Interviewer: The target is a NIPSNAP domain-containing protein from Sinomonas, possibly just one domain of it: MYRLRAVCIVQYGKFREFAGLAKRISDVCEAKGWAKPRLLVPTAGANNEAVLEFEYPDLATLEAENRSQMTDPEFMGPYRESAAYIYPQTARTEIYEDAFDIA

The starting binder is a nanobody, numbered sequentially along its chain: QVQLVESGGGLVQAGGSLRLSCGASGTIESFVVVGWYRQASGKQRELVASIYSDGVLIYADSVKGRFTISRDNAKNTVYLQMNSLKPEDTAVYYCKATNFEGYREVDYWGQGTQVTVSS

Where do they meet?

Designer: Mainly on a helical stretch of the target from F15 to K32, with E74, E81 and the loop residue V41 nearby. The binder's CDR2 lies over target R24, D27 and V28, while CDR3 reaches F15, R16, A19, K23 and V41. CDR1 and the framework add further contacts. All structures and binding outcomes here are predictions, with no affinity measurements behind them.

Interviewer: How does a variant with V33A, N99K and V106Y fare?

Designer: It is a large predicted loss against the parent, the best design so far. Binder V33 rests against target K23, N99 hydrogen-bonds to target R16, and V106 has no stable contact. The variant cannot be placed reliably, but alanine offers less packing surface, and lysine may repel R16.

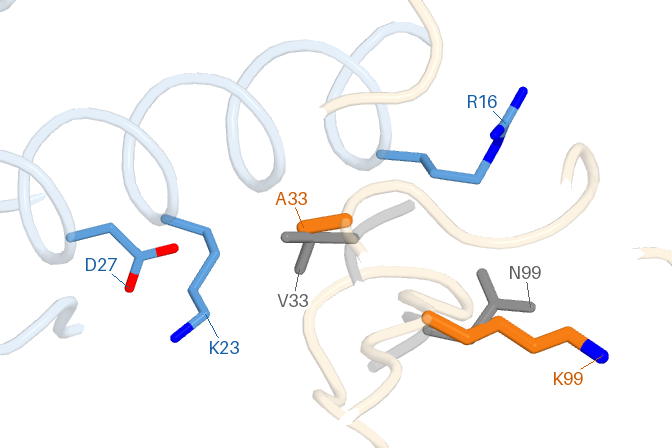
V33A and N99K near target R16, K23 and D27, with old side chains gray, new ones orange and target residues blue. Here and below, any dashes link polar atoms that lie close in one sampled model; the text follows the consensus of the predictions, so the two can differ.

Interviewer: What about Y52E, V56A and G102S?

Designer: They are expected to hurt badly. Binder Y52 packs against target R24 and hydrogen-bonds to D27 and the K23 and R24 backbone. V56 also leans on R24, while G102 grazes F15, R16 and A19. No dependable pose emerges; glutamate would remove the ring and bring negative charge near D27.

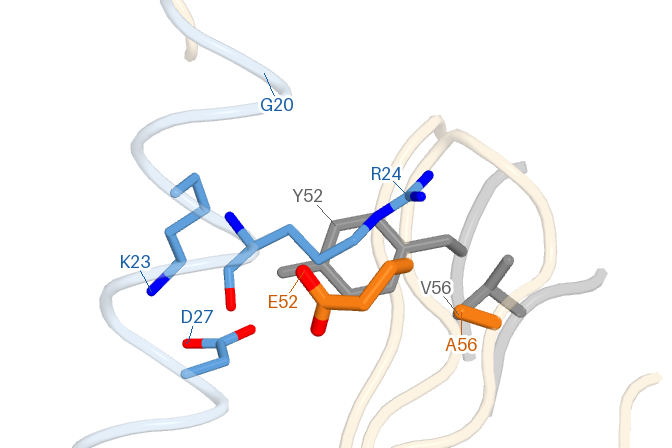
Y52E and V56A overlaid on the parent's pose, with target G20, K23, R24 and D27.

Interviewer: And S50N, T98I and G102K?

Designer: That set is predicted to weaken binding. In the parent, S50 only brushes target D27, G102 makes light contact and T98 has no steady partner. The variant's position is uncertain, and such faint contacts don't explain the loss.

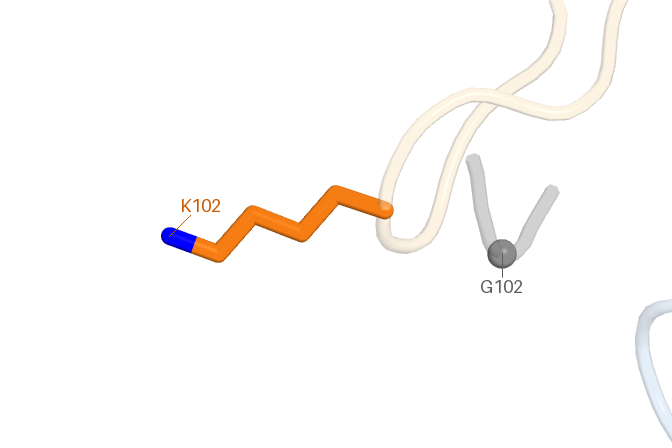
G102K overlaid on the parent's pose, with no target residue near enough to draw.

Interviewer: What do V32F, V56N and Y103R do?

Designer: They are expected to hurt. Binder V32 skims target R16 and G20, V56 contacts R24, and Y103 covers F15 and V41. The new contacts are unresolved, though a charged arginine seems a poor match for that hydrophobic pair.

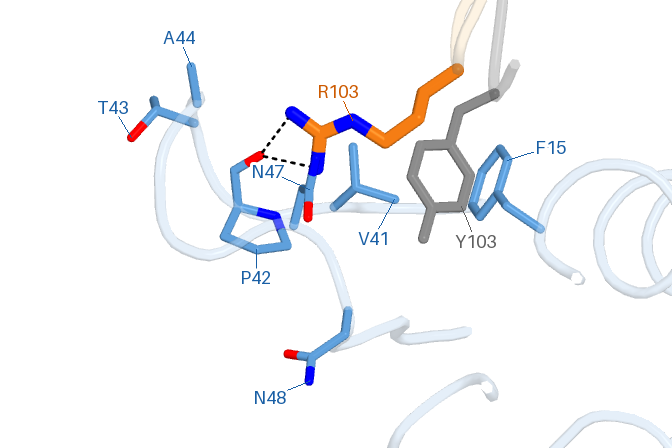
Y103R with target F15, V41 and neighbouring residues.

Interviewer: Suppose the replacements are S30R, Y52W and I58K.

Designer: The result is a predicted loss, with no trustworthy pose. Binder S30 lies at the edge of target R16, and I58 packs against R24, D27 and V28. Both new positive charges could meet target arginines, and tryptophan may be too bulky for Y52's place.

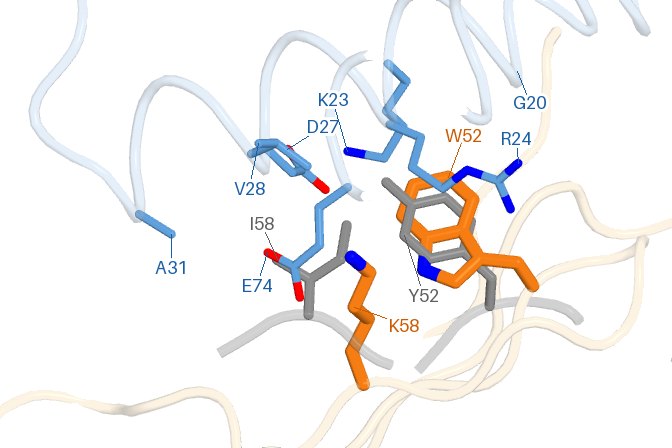
Y52W and I58K with target K23, R24, D27 and V28.

Interviewer: How about S53K, I58V and N99T?

Designer: These are predicted to weaken binding. Binder S53 has no lasting contact, valine trims the side chain lying over target R24, D27 and V28, and threonine may not reach R16 as N99 does. Without a settled pose, the cause stays open.

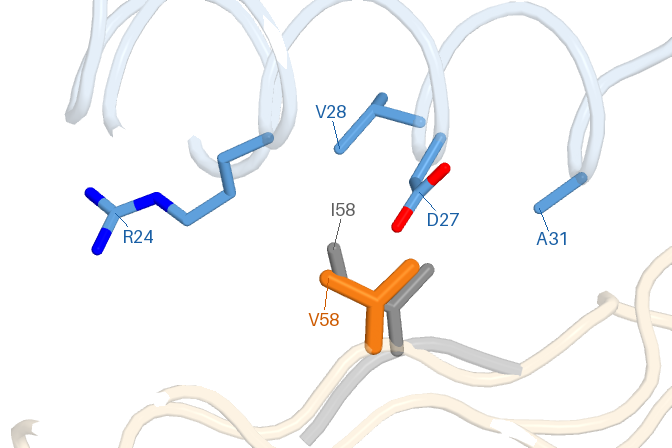
I58V with target R24, D27, V28 and A31.

Interviewer: What happens with S50T, N99D and Y103M?

Designer: They give a predicted gain, and this variant becomes the parent. Binder D99 turns the hydrogen bond with target R16 into a salt bridge. M103 keeps the packing on F15 and V41, T50 still just brushes D27, and Y52 now also packs against K23. The charge pair is a plausible cause, though it is not isolated.

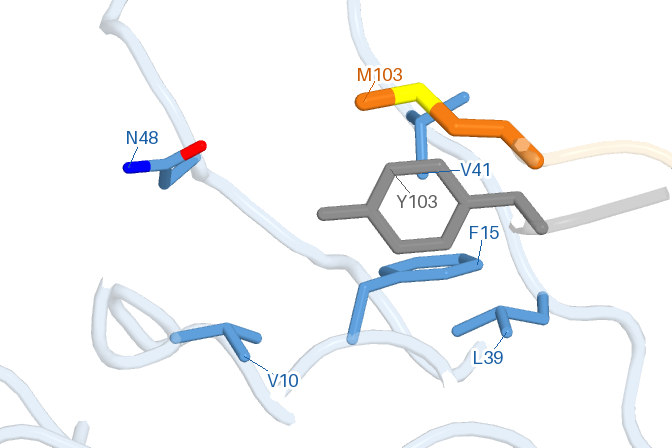
Y103M with target V10, F15, L39, V41 and N48.

Interviewer: On that parent, what of V33L, Y52E and G102P?

Designer: A large loss is predicted, and the complex is poorly defined. Binder V33 and Y52 both pack against target K23. Leucine may crowd that spot, glutamate removes the ring, and proline constrains the CDR3 backbone where G102 grazes target F15.

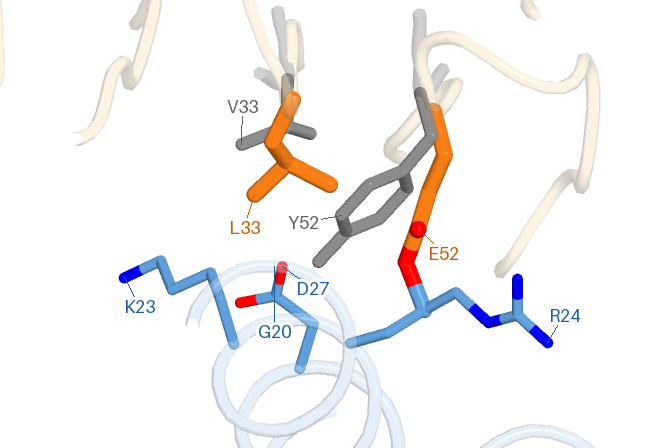
Y52E and V33L with target G20, K23, R24 and D27.

Interviewer: And Y52S, F100Y and E105Q?

Designer: Those are expected to hurt greatly. Serine is too small to cover target K23 and R24 as Y52 does, and glutamine cannot keep E105's salt bridge with K23. F100, which rests on target A19, gains a hydroxyl. No reliable pose shows which matters most.

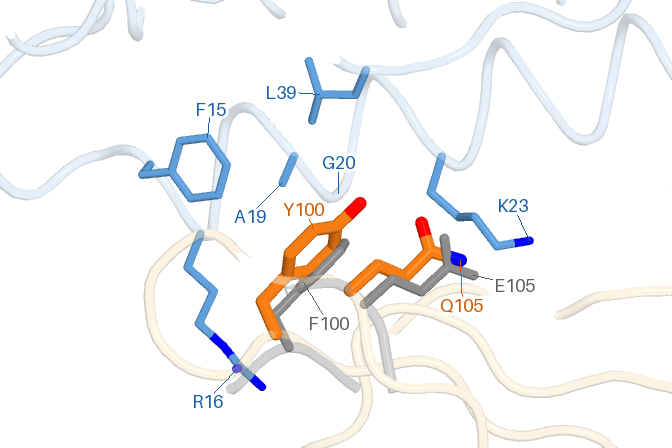
F100Y and E105Q with target F15, R16, A19 and K23.

Interviewer: What about Y52L, V56I and F100Y?

Designer: They are predicted to weaken binding sharply, leaving no convincing arrangement. Binder Y52 and V56 both contact target R24, and F100 contacts A19. Leucine is hydrophobic but lacks a flat face, so hydrophobicity alone may not suffice at 52.

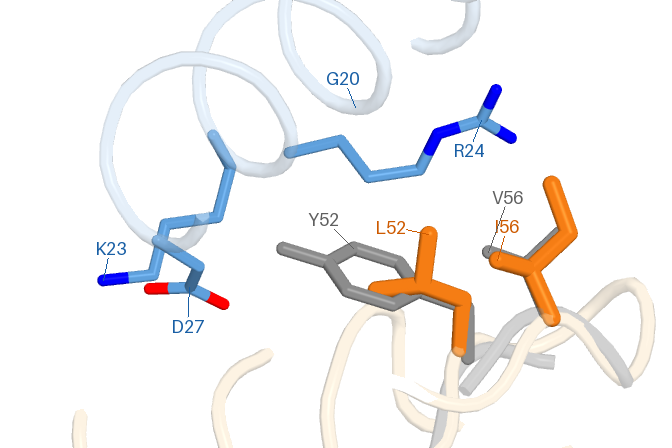
Y52L and V56I overlaid on the parent's pose, with target G20, K23, R24 and D27.

Interviewer: How do D99Q, G102Y and E105L turn out?

Designer: As a large predicted loss. The binder's salt bridges to target R16 and K23 both disappear. L105 packs against A19 and K23 instead, while Q99 and Y102 find no steady partner. M103 loses target V41, although L47, T98 and F100 gain packing. Nonpolar contact apparently fails to make up for the charge pairs.

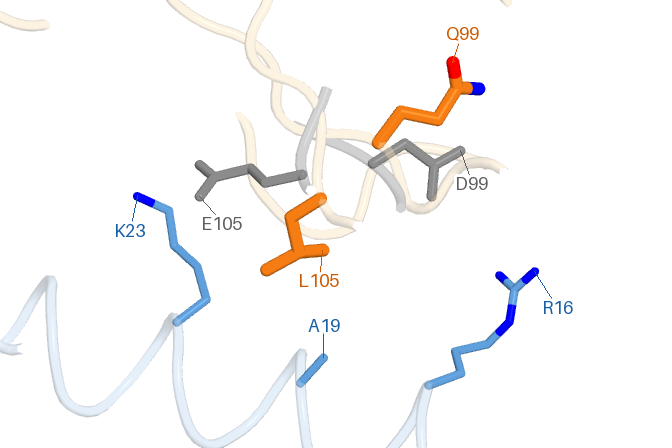
E105L and D99Q with target R16, A19 and K23.

Interviewer: Take V56P, I58L and D99E.

Designer: That variant is expected to hurt. Binder E99 keeps the charge but loses target R16, suggesting that length matters too. P56 still contacts R24, while L58 keeps only D27 and V28. Framework L47 loses target E30 and Y52 loses a backbone hydrogen bond, though D61 gains a salt bridge with target K32.

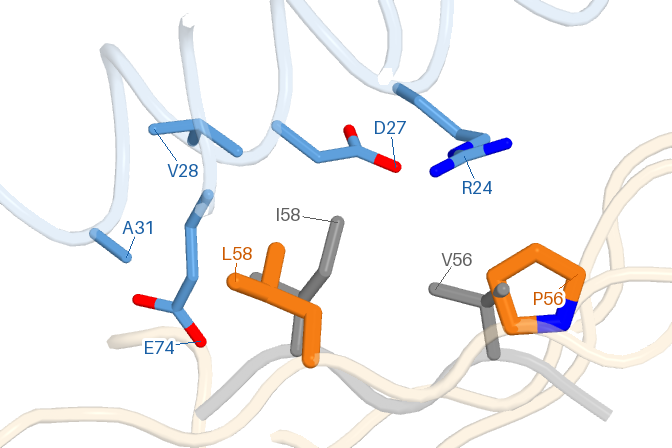
I58L and V56P with target R24, D27, V28, A31 and E74.

Interviewer: What comes of V33E, D99T and M103V?

Designer: A large predicted loss, with the pose unresolved. Threonine removes the charge facing target R16, and valine may be too short to span F15 and V41. Glutamate at 33 could in principle pair with target K23, but it replaces V33's nonpolar packing there.

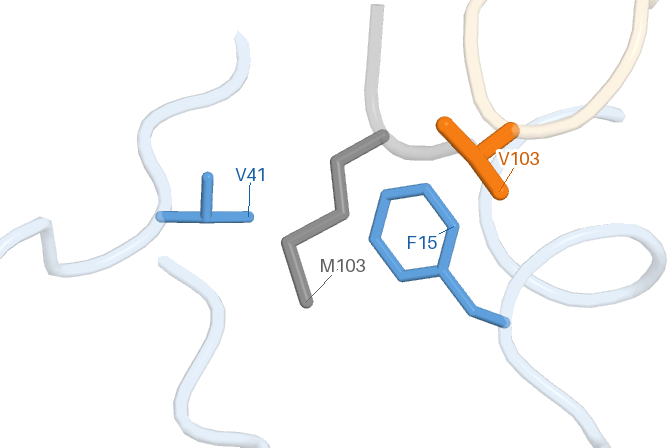
M103V overlaid on the parent's pose, with target F15 and V41.

Interviewer: And T50I, I58T and G102A?

Designer: These are predicted to weaken binding considerably. Isoleucine removes a hydroxyl beside target D27, threonine makes the contact with V28 more polar, and alanine restricts the backbone near F15. Any could contribute, since the variant has no clear placement.

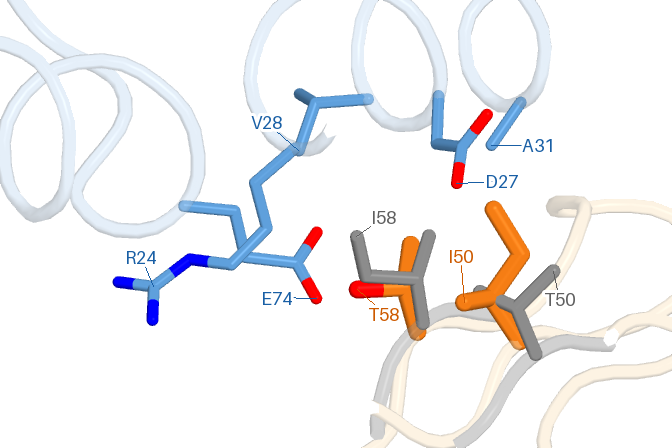
I58T and T50I overlaid on the parent's pose, with target R24, D27, V28 and A31.

Interviewer: What about Y52W, L57E and G102W?

Designer: They are expected to hurt substantially, and no pose is dependable. Tryptophan may crowd Y52's place over target K23 and R24, and it adds great bulk at G102. Binder L57 lightly touches target E74, which glutamate could repel.

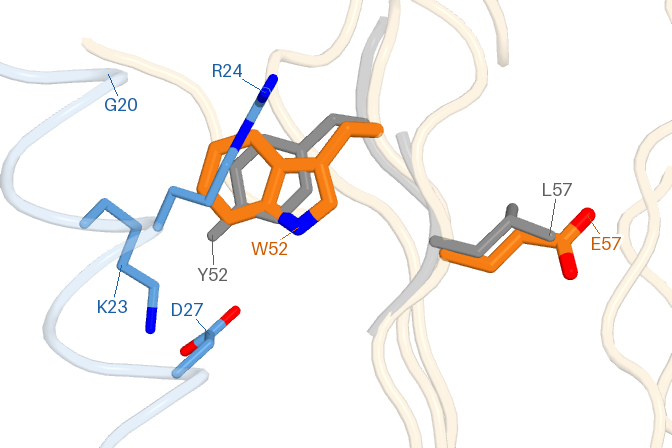
Y52W and L57E with target G20, K23, R24 and D27.

Interviewer: How do Y52F, I58V and M103Y compare?

Designer: They are predicted to strengthen binding, and all carry into the new parent. Binder F52 gives up tyrosine's hydrogen bonds but packs against target K23, R24 and D27, while T50 now hydrogen-bonds to D27. V58 keeps D27 and V28 but lets go of R24. Y103 again covers F15 and V41, and F100 gains G20. I58V also appears in a losing variant, so accompanying replacements matter.

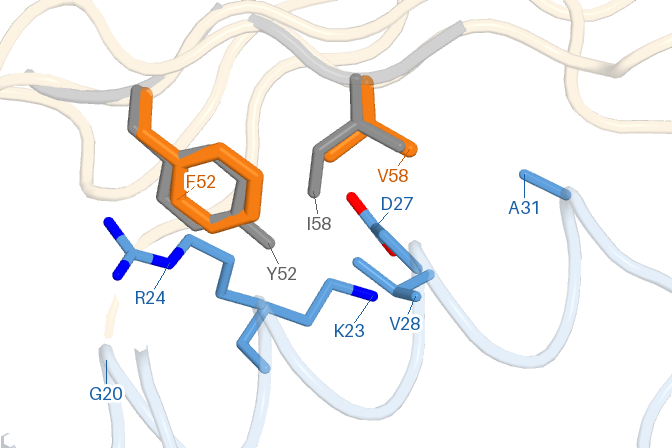
Y52F and I58V with target K23, R24, D27 and V28.

Interviewer: From there, what do S30T, V32F and K96R do?

Designer: They produce a predicted loss. Binder T30 still only grazes target R16. F32 packs against R16 and G20, but F100 loses G20 and its backbone hydrogen bond to R16, perhaps through crowding. D54's salt bridge with target R24 also goes, and R96 sits near positive K36 as well as K23.

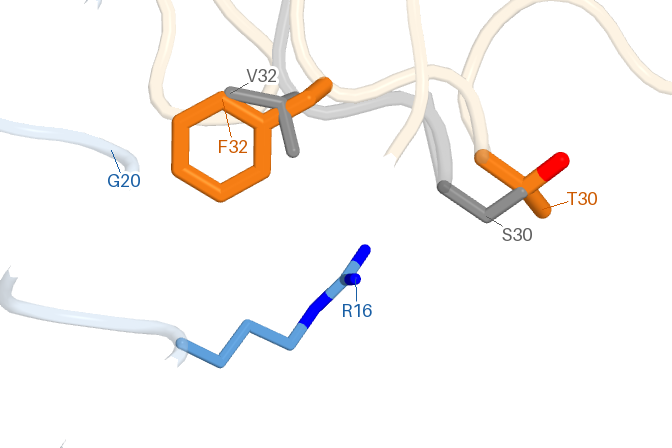
V32F and S30T with target R16 and G20.

Interviewer: And F52Y, F100I and G102S?

Designer: That combination is expected to hurt badly, and its pose is uncertain. Tyrosine at 52 is compatible with earlier parents, so suspicion falls more on the other two. Isoleucine removes the ring lying over target A19 and G20, and serine replaces the flexible glycine beside F15.

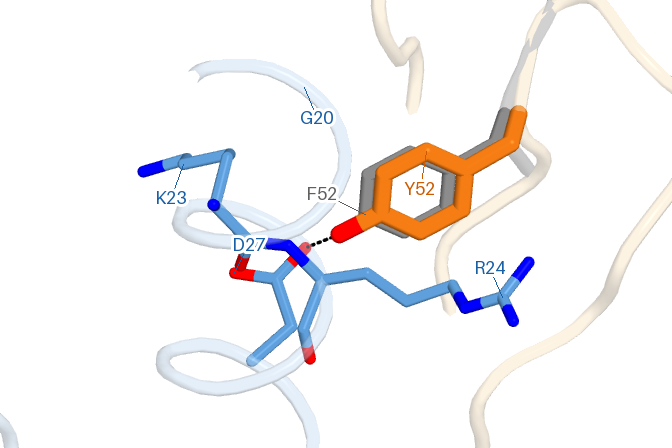
F52Y with target G20, K23, R24 and D27.

Interviewer: What happens with V56T, L57P and R104H?

Designer: They are expected to help, and all are kept. Binder T56, about the size of valine, preserves the packing against target R24 and adds a hydrogen bond to it. P57 loses leucine's faint contact with E74, and position 104 has no steady contact before or after. The hydrogen bond may explain the gain, but the other replacements could contribute.

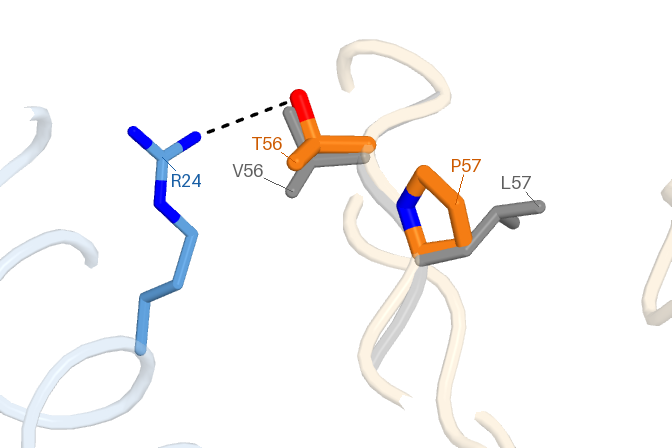
V56T and L57P with target R24.

Interviewer: Which design is best overall?

Designer: That variant, a large predicted gain over the start, with a confidently modelled interface. It carries S50T, Y52F, V56T, L57P, I58V, N99D and R104H: QVQLVESGGGLVQAGGSLRLSCGASGTIESFVVVGWYRQASGKQRELVATIFSDGTPVYADSVKGRFTISRDNAKNTVYLQMNSLKPEDTAVYYCKATDFEGYHEVDYWGQGTQVTVSS

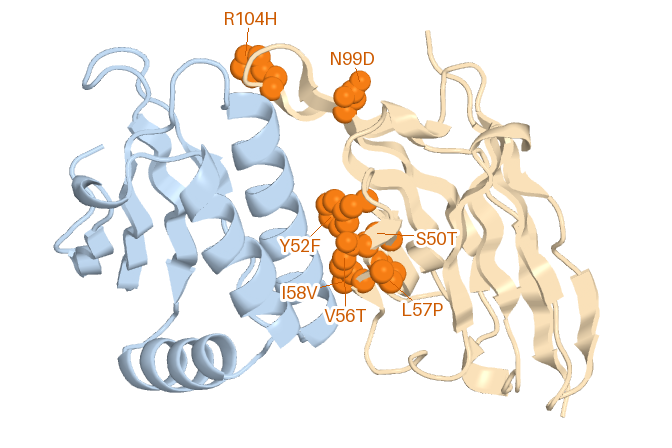
The final complex, with the target pale blue, the binder pale orange and side chains differing from the start as orange spheres.

Interviewer: So what does this target want from a binder?

Designer: The predictions favor acidic partners for its positive residues: binder D99 for target R16, E105 for K23 and D54 for R24. At 99, the short aspartate makes a bridge that glutamate does not.

They also favor a six-membered aromatic ring at binder 52, over target K23, R24 and D27, flanked by threonines that hydrogen-bond to D27 from 50 and R24 from 56. Nonpolar packing comes from binder V33 on target K23, V58 on V28, F100 on A19 and G20, and tyrosine or methionine at 103 on F15 and V41. In the framework, L47 lies against target D27 and E30, and K64 pairs with E74.

The predictions argue against removing those acids, adding positive charge near the target's arginines, enlarging V32, or putting tryptophan or a nonaromatic residue at 52. Every variant replacing G102 is a predicted loss, so glycine is the safer choice there. Because the replacements always come in groups, each of these preferences remains an inference.